Substitutions in a minibinder against a Bacteroidota epimerase/dehydratase

The target was an NAD-dependent epimerase/dehydratase family protein from Bacteroidota.

Target sequence, possibly a single domain: MKYLVTGGAGFIGSNIAEELLRRGENVRILDNFATGKRENIADIKPSLEKEGKGEHFNKLEVVEGDIRSYHIVRDAVDGVDFILHQAALPSVPRSVKDPLTTDEVNVAGTLNVLNAAKDCRVKRIVYPVK

Starting binder sequence: SQREGLRAILEAHREYGVDIWLIIDFPEDDDDVYVYVRFDMDPDTDADIDEIARILYAAFKEFFGDNVRVRIEVVN

Structure prediction before any mutation:
Amino acid sequence: MKYLVTGGAGFIGSNIAEELLRRGENVRILDNFATGKRENIADIKPSLEKEGKGEHFNKLEVVEGDIRSYHIVRDAVDGVDFILHQAALPSVPRSVKDPLTTDEVNVAGTLNVLNAAKDCRVKRIVYPVK
Amino acid sequence: SQREGLRAILEAHREYGVDIWLIIDFPEDDDDVYVYVRFDMDPDTDADIDEIARILYAAFKEFFGDNVRVRIEVVN
């Protein structure tokens, strides 16, 4: 199966991606790297190698992009069976934005994922809040 | 609206520590969309889950139309 993990460069998202790769699934990560770390993705390969599954890392595709862009989201969702929606848009400091404005931006990104999933006929979306 | 539903989820999590799982199924041979919402909450929380649920029903009906089936579950 093919999985899209939004926020896959975050702590939780990268561990999800690693587990899916360990199981032999195809994984696409979509992350804007505002809070996600490339090290979290890079650390997957040696972890798989310790279990003799280093070749499973070849099933990983990393896409840098922001869920606020529908075009980026639609391209990332295309051909995917399942979406694990982990992305939260980064908080800005309180001196710049209030929490309600941040919530509206996160809602827009999540709506893009839902619309793309419907348009691309994905089978399931899972969105754990947090 | 759709935005109100997602906003309510984010606010419930932030203010009351309610963990929320949203699962949406798009079956290949069925025009219906199946939405499962699970609230995992501390028994001490005083969040108004019934109001959040009403907002979510309205939002998903608006987004998916009459073809949506919504199931809401509270676990602890």

Nothing was measured in a laboratory; every structure and every outcome was a computed prediction.

The first mutant carried F26Y. Binder Phe26, in a loop, rested against target Lys118, Val122, Lys123 and Ile125 and made a backbone hydrogen bond with Lys123. Relative to the starting design, predicted affinity decreased, so the start remained the current lead. Tyr26 kept the backbone bond but lost its packing with Val122 and Lys123, and other contacts shifted. The added hydroxyl may have been awkward among these largely nonpolar surfaces.

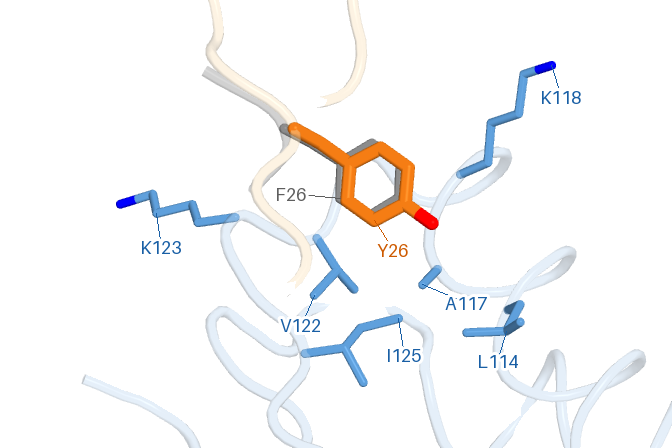
F26Y beside target Lys118, Val122, Lys123 and Ile125, with the old side chain gray, the new one orange and target residues blue. Dashes in these pictures mark polar contacts in a single prediction; only those that persist from model to model count as bonds in the text.

Next came I20V, in the binder's first strand, where Ile20 formed a backbone hydrogen bond with target Val129. The substitution seemed to help predicted binding, and this mutant became the current lead. Val20 preserved the bond and also packed against Val129. Both side chains are branched near the backbone and suit a strand, but the smaller valine probably settled more easily beside its partner.

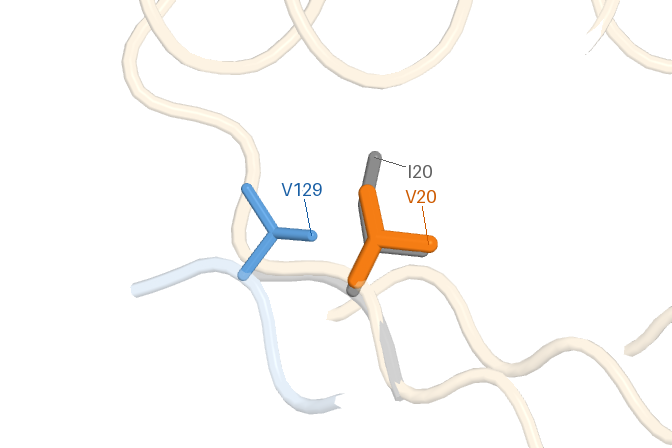
I20V beside target Val129.

Another mutant combined R7Q, L10F, F26L and F63N. In the binder's first helix, Arg7 formed a salt bridge with target Glu104, and Leu10 lay against target Asp103. Phe26 touched target Lys118, Val122 and Ile125, while Phe63, in the second helix, touched target Leu114 and Asn115. With these substitutions in place, the binder was predicted to bind far worse, and none was kept. Phe10 reached target Asn106, Val107, Tyr127 and Val129, but the salt bridge disappeared, and Leu26 and Asn63 made only backbone hydrogen bonds. The losses plausibly outweighed the new packing, though no single substitution could be blamed.

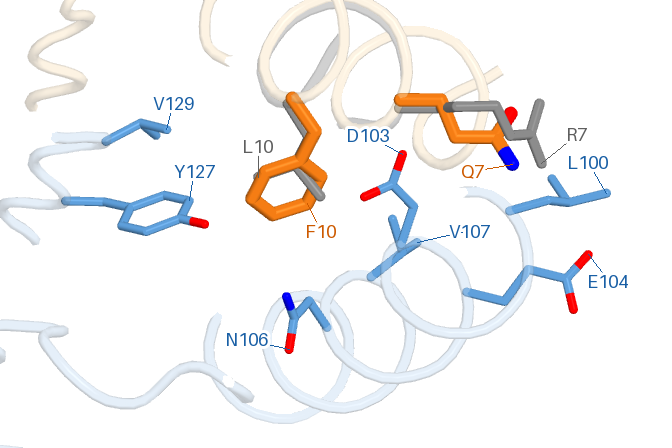
L10F and R7Q near target Asp103, Glu104, Asn106, Val107, Tyr127 and Val129.

R7Q was then joined by D19A, D25N and F26D. Besides the Arg7 salt bridge and the Phe26 packing, this involved the binder's first strand, where Asp19 touched target Lys130 and Asp25 paired with target Arg124. Judged against the current lead, the set conferred greatly diminished predicted binding and was dropped. The binder could not be placed reliably, so its new contacts were unknown. Neutralizing salt-bridge partners while replacing an aromatic ring with a charge may have removed too much support.

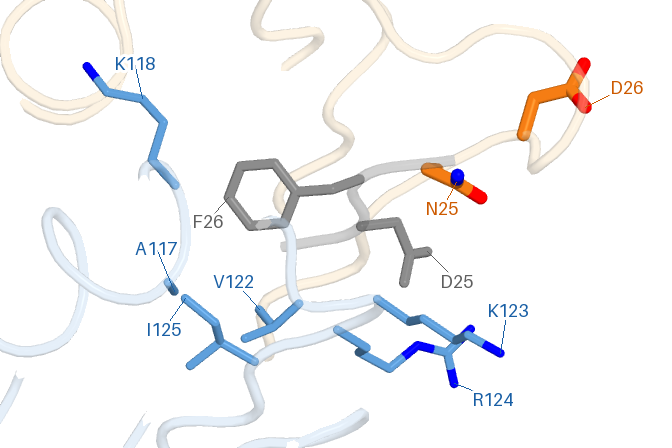
F26D and D25N laid onto the earlier design's pose, near target Lys118, Val122, Arg124 and Ile125.

H13S changed the binder's first helix, where His13 lay against target Val129 and Lys130 and hydrogen-bonded to the Lys130 backbone. This mutant's computed affinity was far lower than that of the current lead, which stayed in place. Ser13 only grazed Val129, and binder Asp19 and Trp21 also lost touch with Lys130. Some packing appeared elsewhere, but in this sequence it apparently could not make up for a looser hold on the end of the target chain.

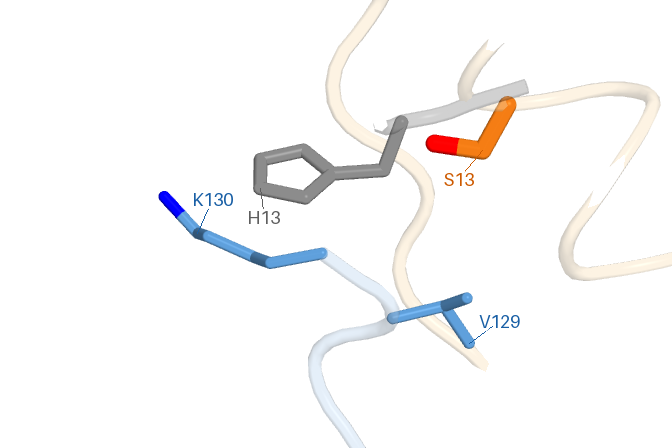
H13S beside target Val129 and Lys130.

The next mutant carried L6G, R7K, L22F and D25R. Binder Leu6 nestled among the target's helical residues Val107, Thr110, Leu111 and Leu114, and Leu22 met target Tyr127 through both backbone and side chain. Arg7 and Asp25 held their salt bridges. Predicted affinity fell sharply from that of the current lead, and the mutant was discarded. No dependable arrangement of the complex emerged. Glycine removes packing and tends to destabilize helices, and arginine at position 25 would face the like charge of target Arg124, so there were several possible causes.

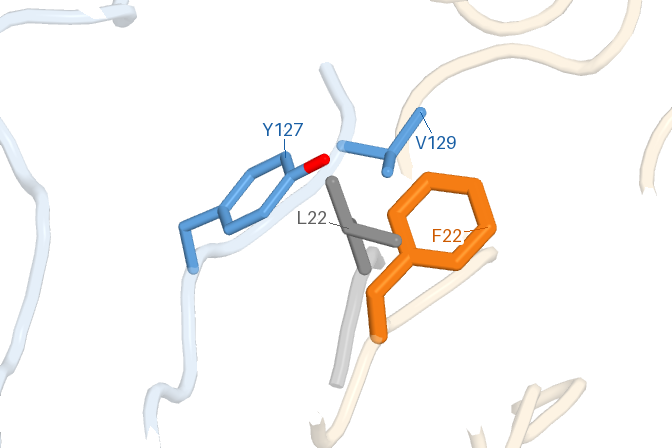
L22F near target Tyr127 and Val129.

L22F was also tried alone, isolating the binder strand residue that packed against target Tyr127 and bonded to its backbone. It seemed to hurt predicted binding badly and was not retained. Phe22 made the same kinds of contact as leucine, so the contacts did not explain the result. The position may depend on leucine's particular shape, either at the interface or within the binder's own fold.

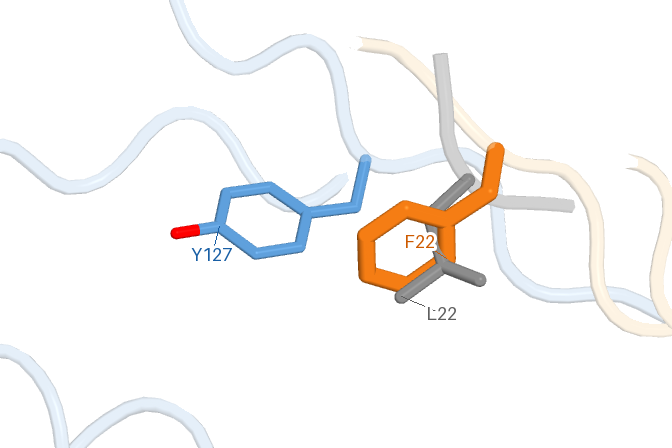
L22F beside target Tyr127.

L10I, I24D, D25S and E28I came together. Binder Leu10 touched target Asp103, Ile24 shared a backbone hydrogen bond with target Ile125, and Asp25 and the loop residue Glu28 formed salt bridges with target Arg124 and Lys123, respectively. So altered, the binder was expected to bind far worse, and the current lead stood. Its position on the target was too uncertain to assign contacts. Aspartate is a poor strand former and may have disturbed the pairing at position 24, while Ser25 and Ile28 offered no charge for salt bridges.

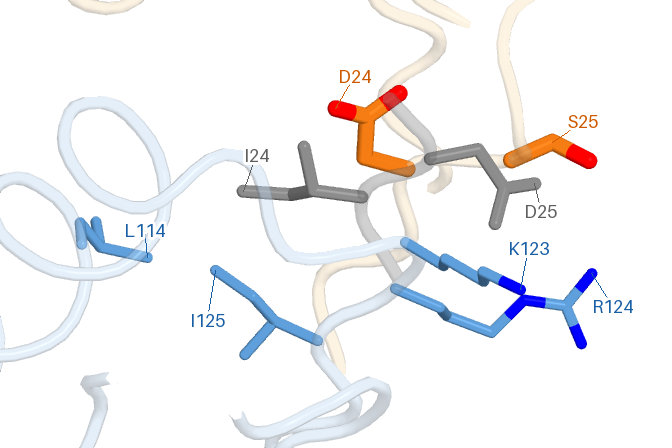
I24D and D25S laid onto the earlier design's pose, near target Leu114, Lys123, Arg124 and Ile125.

D31P altered a binder loop in which Asp31 had no consistent contact with the target. Against the current lead, it conferred improved predicted binding, and it was carried forward with I20V. Pro31 made no lasting contact either. Elsewhere, binder Arg7 gained packing with target Glu104, and binder Ile24 took over from Phe26 in packing against target Ile125. Proline restricts the backbone and might have steadied the loop, but the contacts gave no direct explanation.

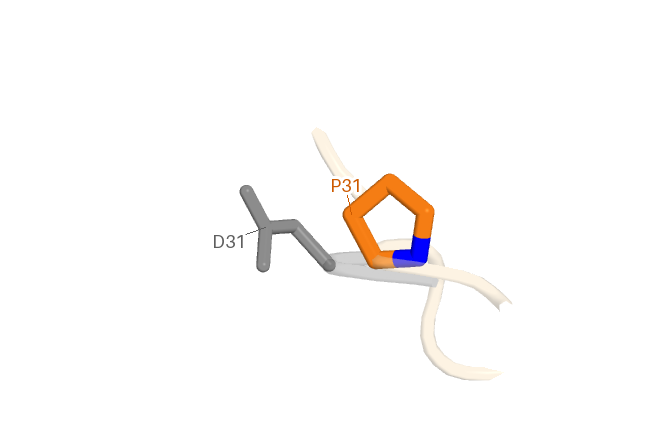
D31P, with no target residue close enough to be drawn.

The following mutant carried E11Y, L22M, I23L and E28W. Binder Glu11 and Glu28 only brushed target Asp103 and Lys123, respectively, whereas Leu22 packed against target Tyr127 and Ile23 against target Arg124 and Val126. Its modelled affinity appeared far lower than the current lead's, and it was set aside. Met22 and Leu23 kept their partners, and neither new aromatic residue engaged the target steadily. Among mixed changes elsewhere, binder Leu6 lost target Leu114. The cause was unclear, although the result fitted a preference for leucine at position 22.

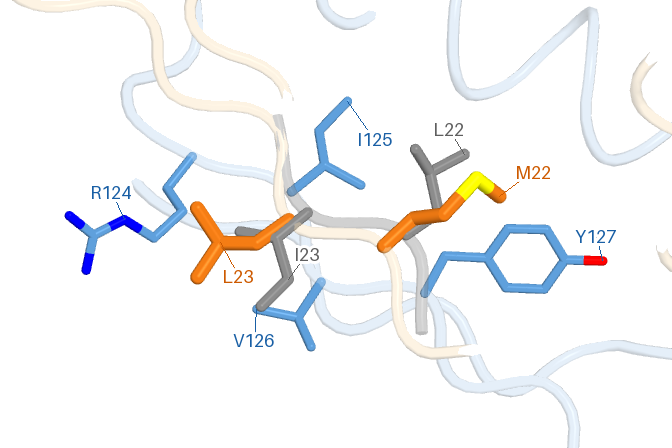
L22M and I23L beside target Arg124, Ile125, Val126 and Tyr127.

I24E replaced binder Ile24, which now both packed against target Ile125 and bonded to its backbone. Predicted affinity decreased steeply, leaving the current lead unchanged. No trustworthy bound structure was obtained. As with the earlier mutant containing I24D, a carboxylate probably suited this nonpolar spot poorly, since burying a charge costs it its surrounding water.

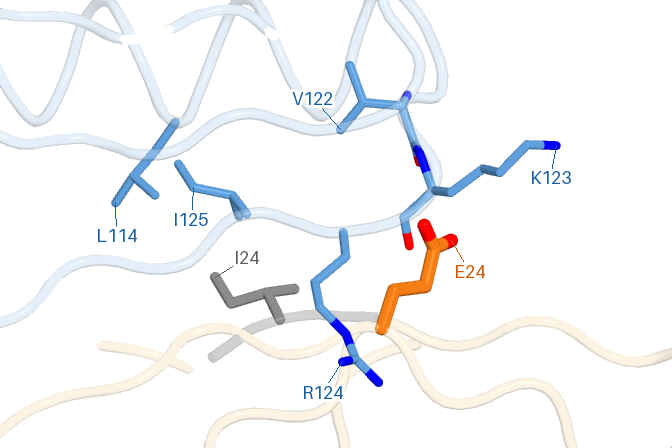
I24E laid onto the earlier design's pose, near target Leu114, Val122 and Ile125.

R7K, E28Q, F63Y and F64I were tried as a group. Binder Arg7 paired with target Glu104, and Glu28 grazed target Lys123. Phe63 lay against target Leu114, Asn115 and Lys118, with Phe64 also on Lys118. The group seemed to hurt predicted binding and was not adopted. Lys7 kept the salt bridge, and Gln28 remained marginal. Tyr63 traded packing on Leu114 and Asn115 for hydrogen bonds, while Ile64 lost Lys118. The new polar bonds may not have repaid the lost packing.

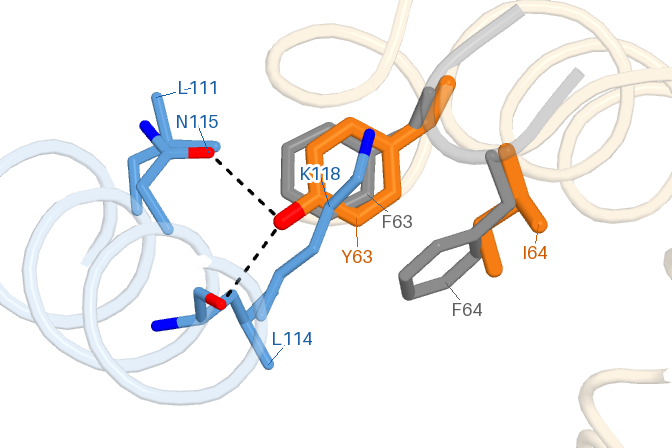
F63Y and F64I beside target Leu111, Leu114, Asn115 and Lys118.

L6I, L22G, F26Y and F63W all changed hydrophobic binder residues. Leu6 and Phe63 sat against the target helix around Leu114, Leu22 against target Tyr127, and Phe26 against target Ala117, Lys118 and Val122. With this set in place, the binder was predicted to bind far worse, and the current lead was retained. The complex was too uncertain to interpret. F26Y had already been unfavorable alone, and glycine at position 22 probably both removed packing and loosened the strand.

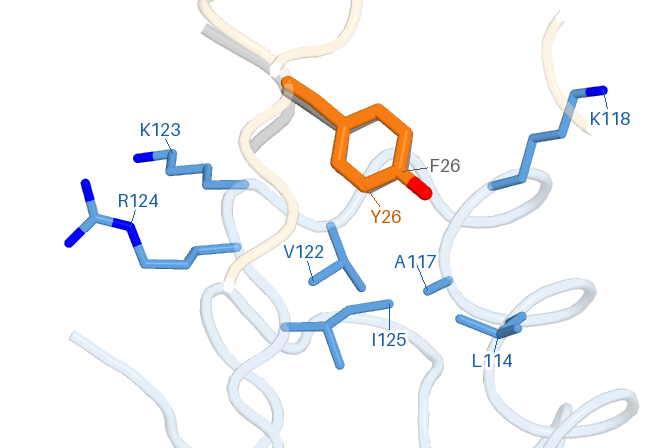
F26Y near target Ala117, Lys118, Val122 and Lys123.

Another mutant combined Q2M, H13S, E15D and N76Q. In the binder's first helix, Gln2 touched target Leu111, and His13 held target Val129 and Lys130. Glu15 and the terminal Asn76 had no regular target partner. Compared with the current lead, the combination conferred improved predicted binding, and all four substitutions were carried forward. Met2 packed against both Leu111 and target Leu114, while Asp15 and Gln76 still lacked steady contacts. Ser13 barely reached its neighbors, and binder Asp19 again lost Lys130. H13S alone had been very unfavorable, so its effect seemed to depend on the rest of the sequence. Methionine's extra nonpolar contact may have compensated, though this mutant could not establish that.

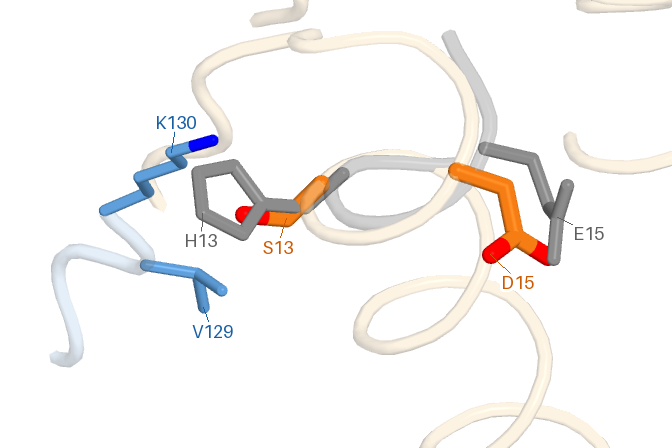
H13S and E15D near target Val129 and Lys130.

M2N then replaced binder Met2, which lay across target Leu111 and Leu114. The mutant's predicted affinity was far lower than the current lead's, so methionine stayed. Asn2 only skimmed Leu111, and binder Phe63 lost its backbone hydrogen bond to target Lys118, although binder Arg14 gained contact with target Val92 and Pro93. A short polar side chain presumably could not cover the leucines. This supported a role for Met2, without showing how much of the preceding gain it had supplied.

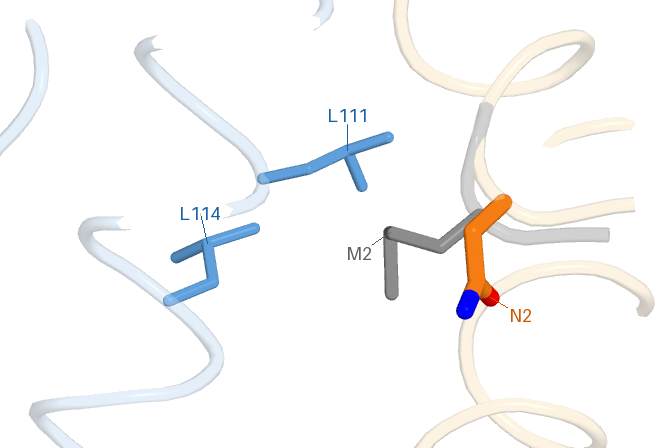
M2N beside target Leu111 and Leu114.

L6W, R7H, G17D and E28D were introduced together. Binder Leu6 contacted target Val107, Thr110, Leu111 and Leu114, while Arg7 and Glu28 formed salt bridges with target Glu104 and Lys123. Gly17, in a loop, had no stable contact. Computed affinity dropped greatly relative to the current lead, and the set was rejected. Trp6 kept leucine's partners and added target Tyr127, and Asp28 kept its salt bridge. His7 packed against the target helix without a salt bridge, Asp17 found no partner, and binder Arg3 lost target Leu111. Crowding by tryptophan, the missing charge pair or the loss of a flexible glycine could each have contributed.

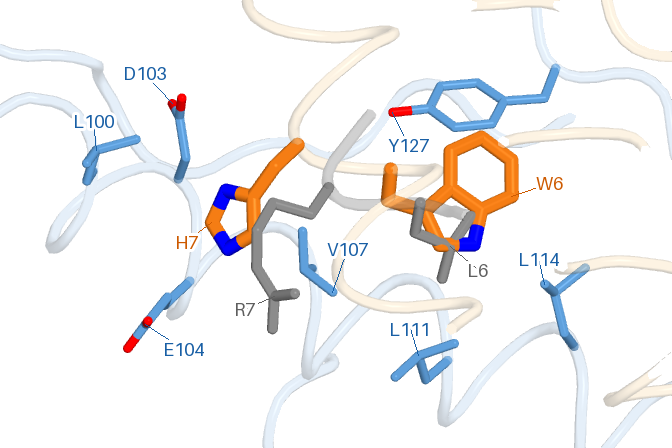
L6W and R7H near target Glu104, Val107, Leu111, Leu114 and Tyr127.

The best design overall carried Q2M, H13S, E15D, I20V, D31P and N76Q. It was predicted to bind far better than the start, and its interface was modelled with confidence.

Final binder sequence: SMREGLRAILEASRDYGVDVWLIIDFPEDDPDVYVYVRFDMDPDTDADIDEIARILYAAFKEFFGDNVRVRIEVVQ

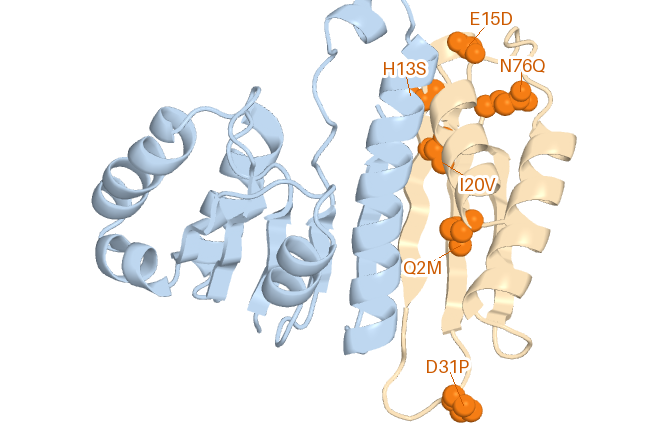
The whole final complex, with the target pale blue, the binder pale orange and side chains that differ from the start as orange spheres.

The predictions favored a binder that paired a strand with the target's strand and covered the neighboring helix with nonpolar side chains. Binder Val20, Leu22 and Ile24 made backbone hydrogen bonds with target Val129, Tyr127 and Ile125. Single substitutions supported valine over isoleucine at 20, leucine over phenylalanine at 22, isoleucine over glutamate at 24, phenylalanine over tyrosine at 26, and proline over aspartate in the loop at 31. Binder Met2, Leu6 and Phe63 covered target Leu111 and Leu114, with a long nonpolar side chain preferred at position 2.

Around this core, the best design paired binder Arg7 and Arg14 with target Glu104 and Asp103, and binder Asp25 and Glu28 with target Arg124 and Lys123. The case for these charges, and for binder Leu6, Phe63 and Phe64, rested on modelled contacts or combined substitutions and was less certain. The predictions argued against acidic residues at 24, a short polar residue at 2 and departures from leucine at 22, and gave no support to enlarging side chains that already fitted simply to gain contacts.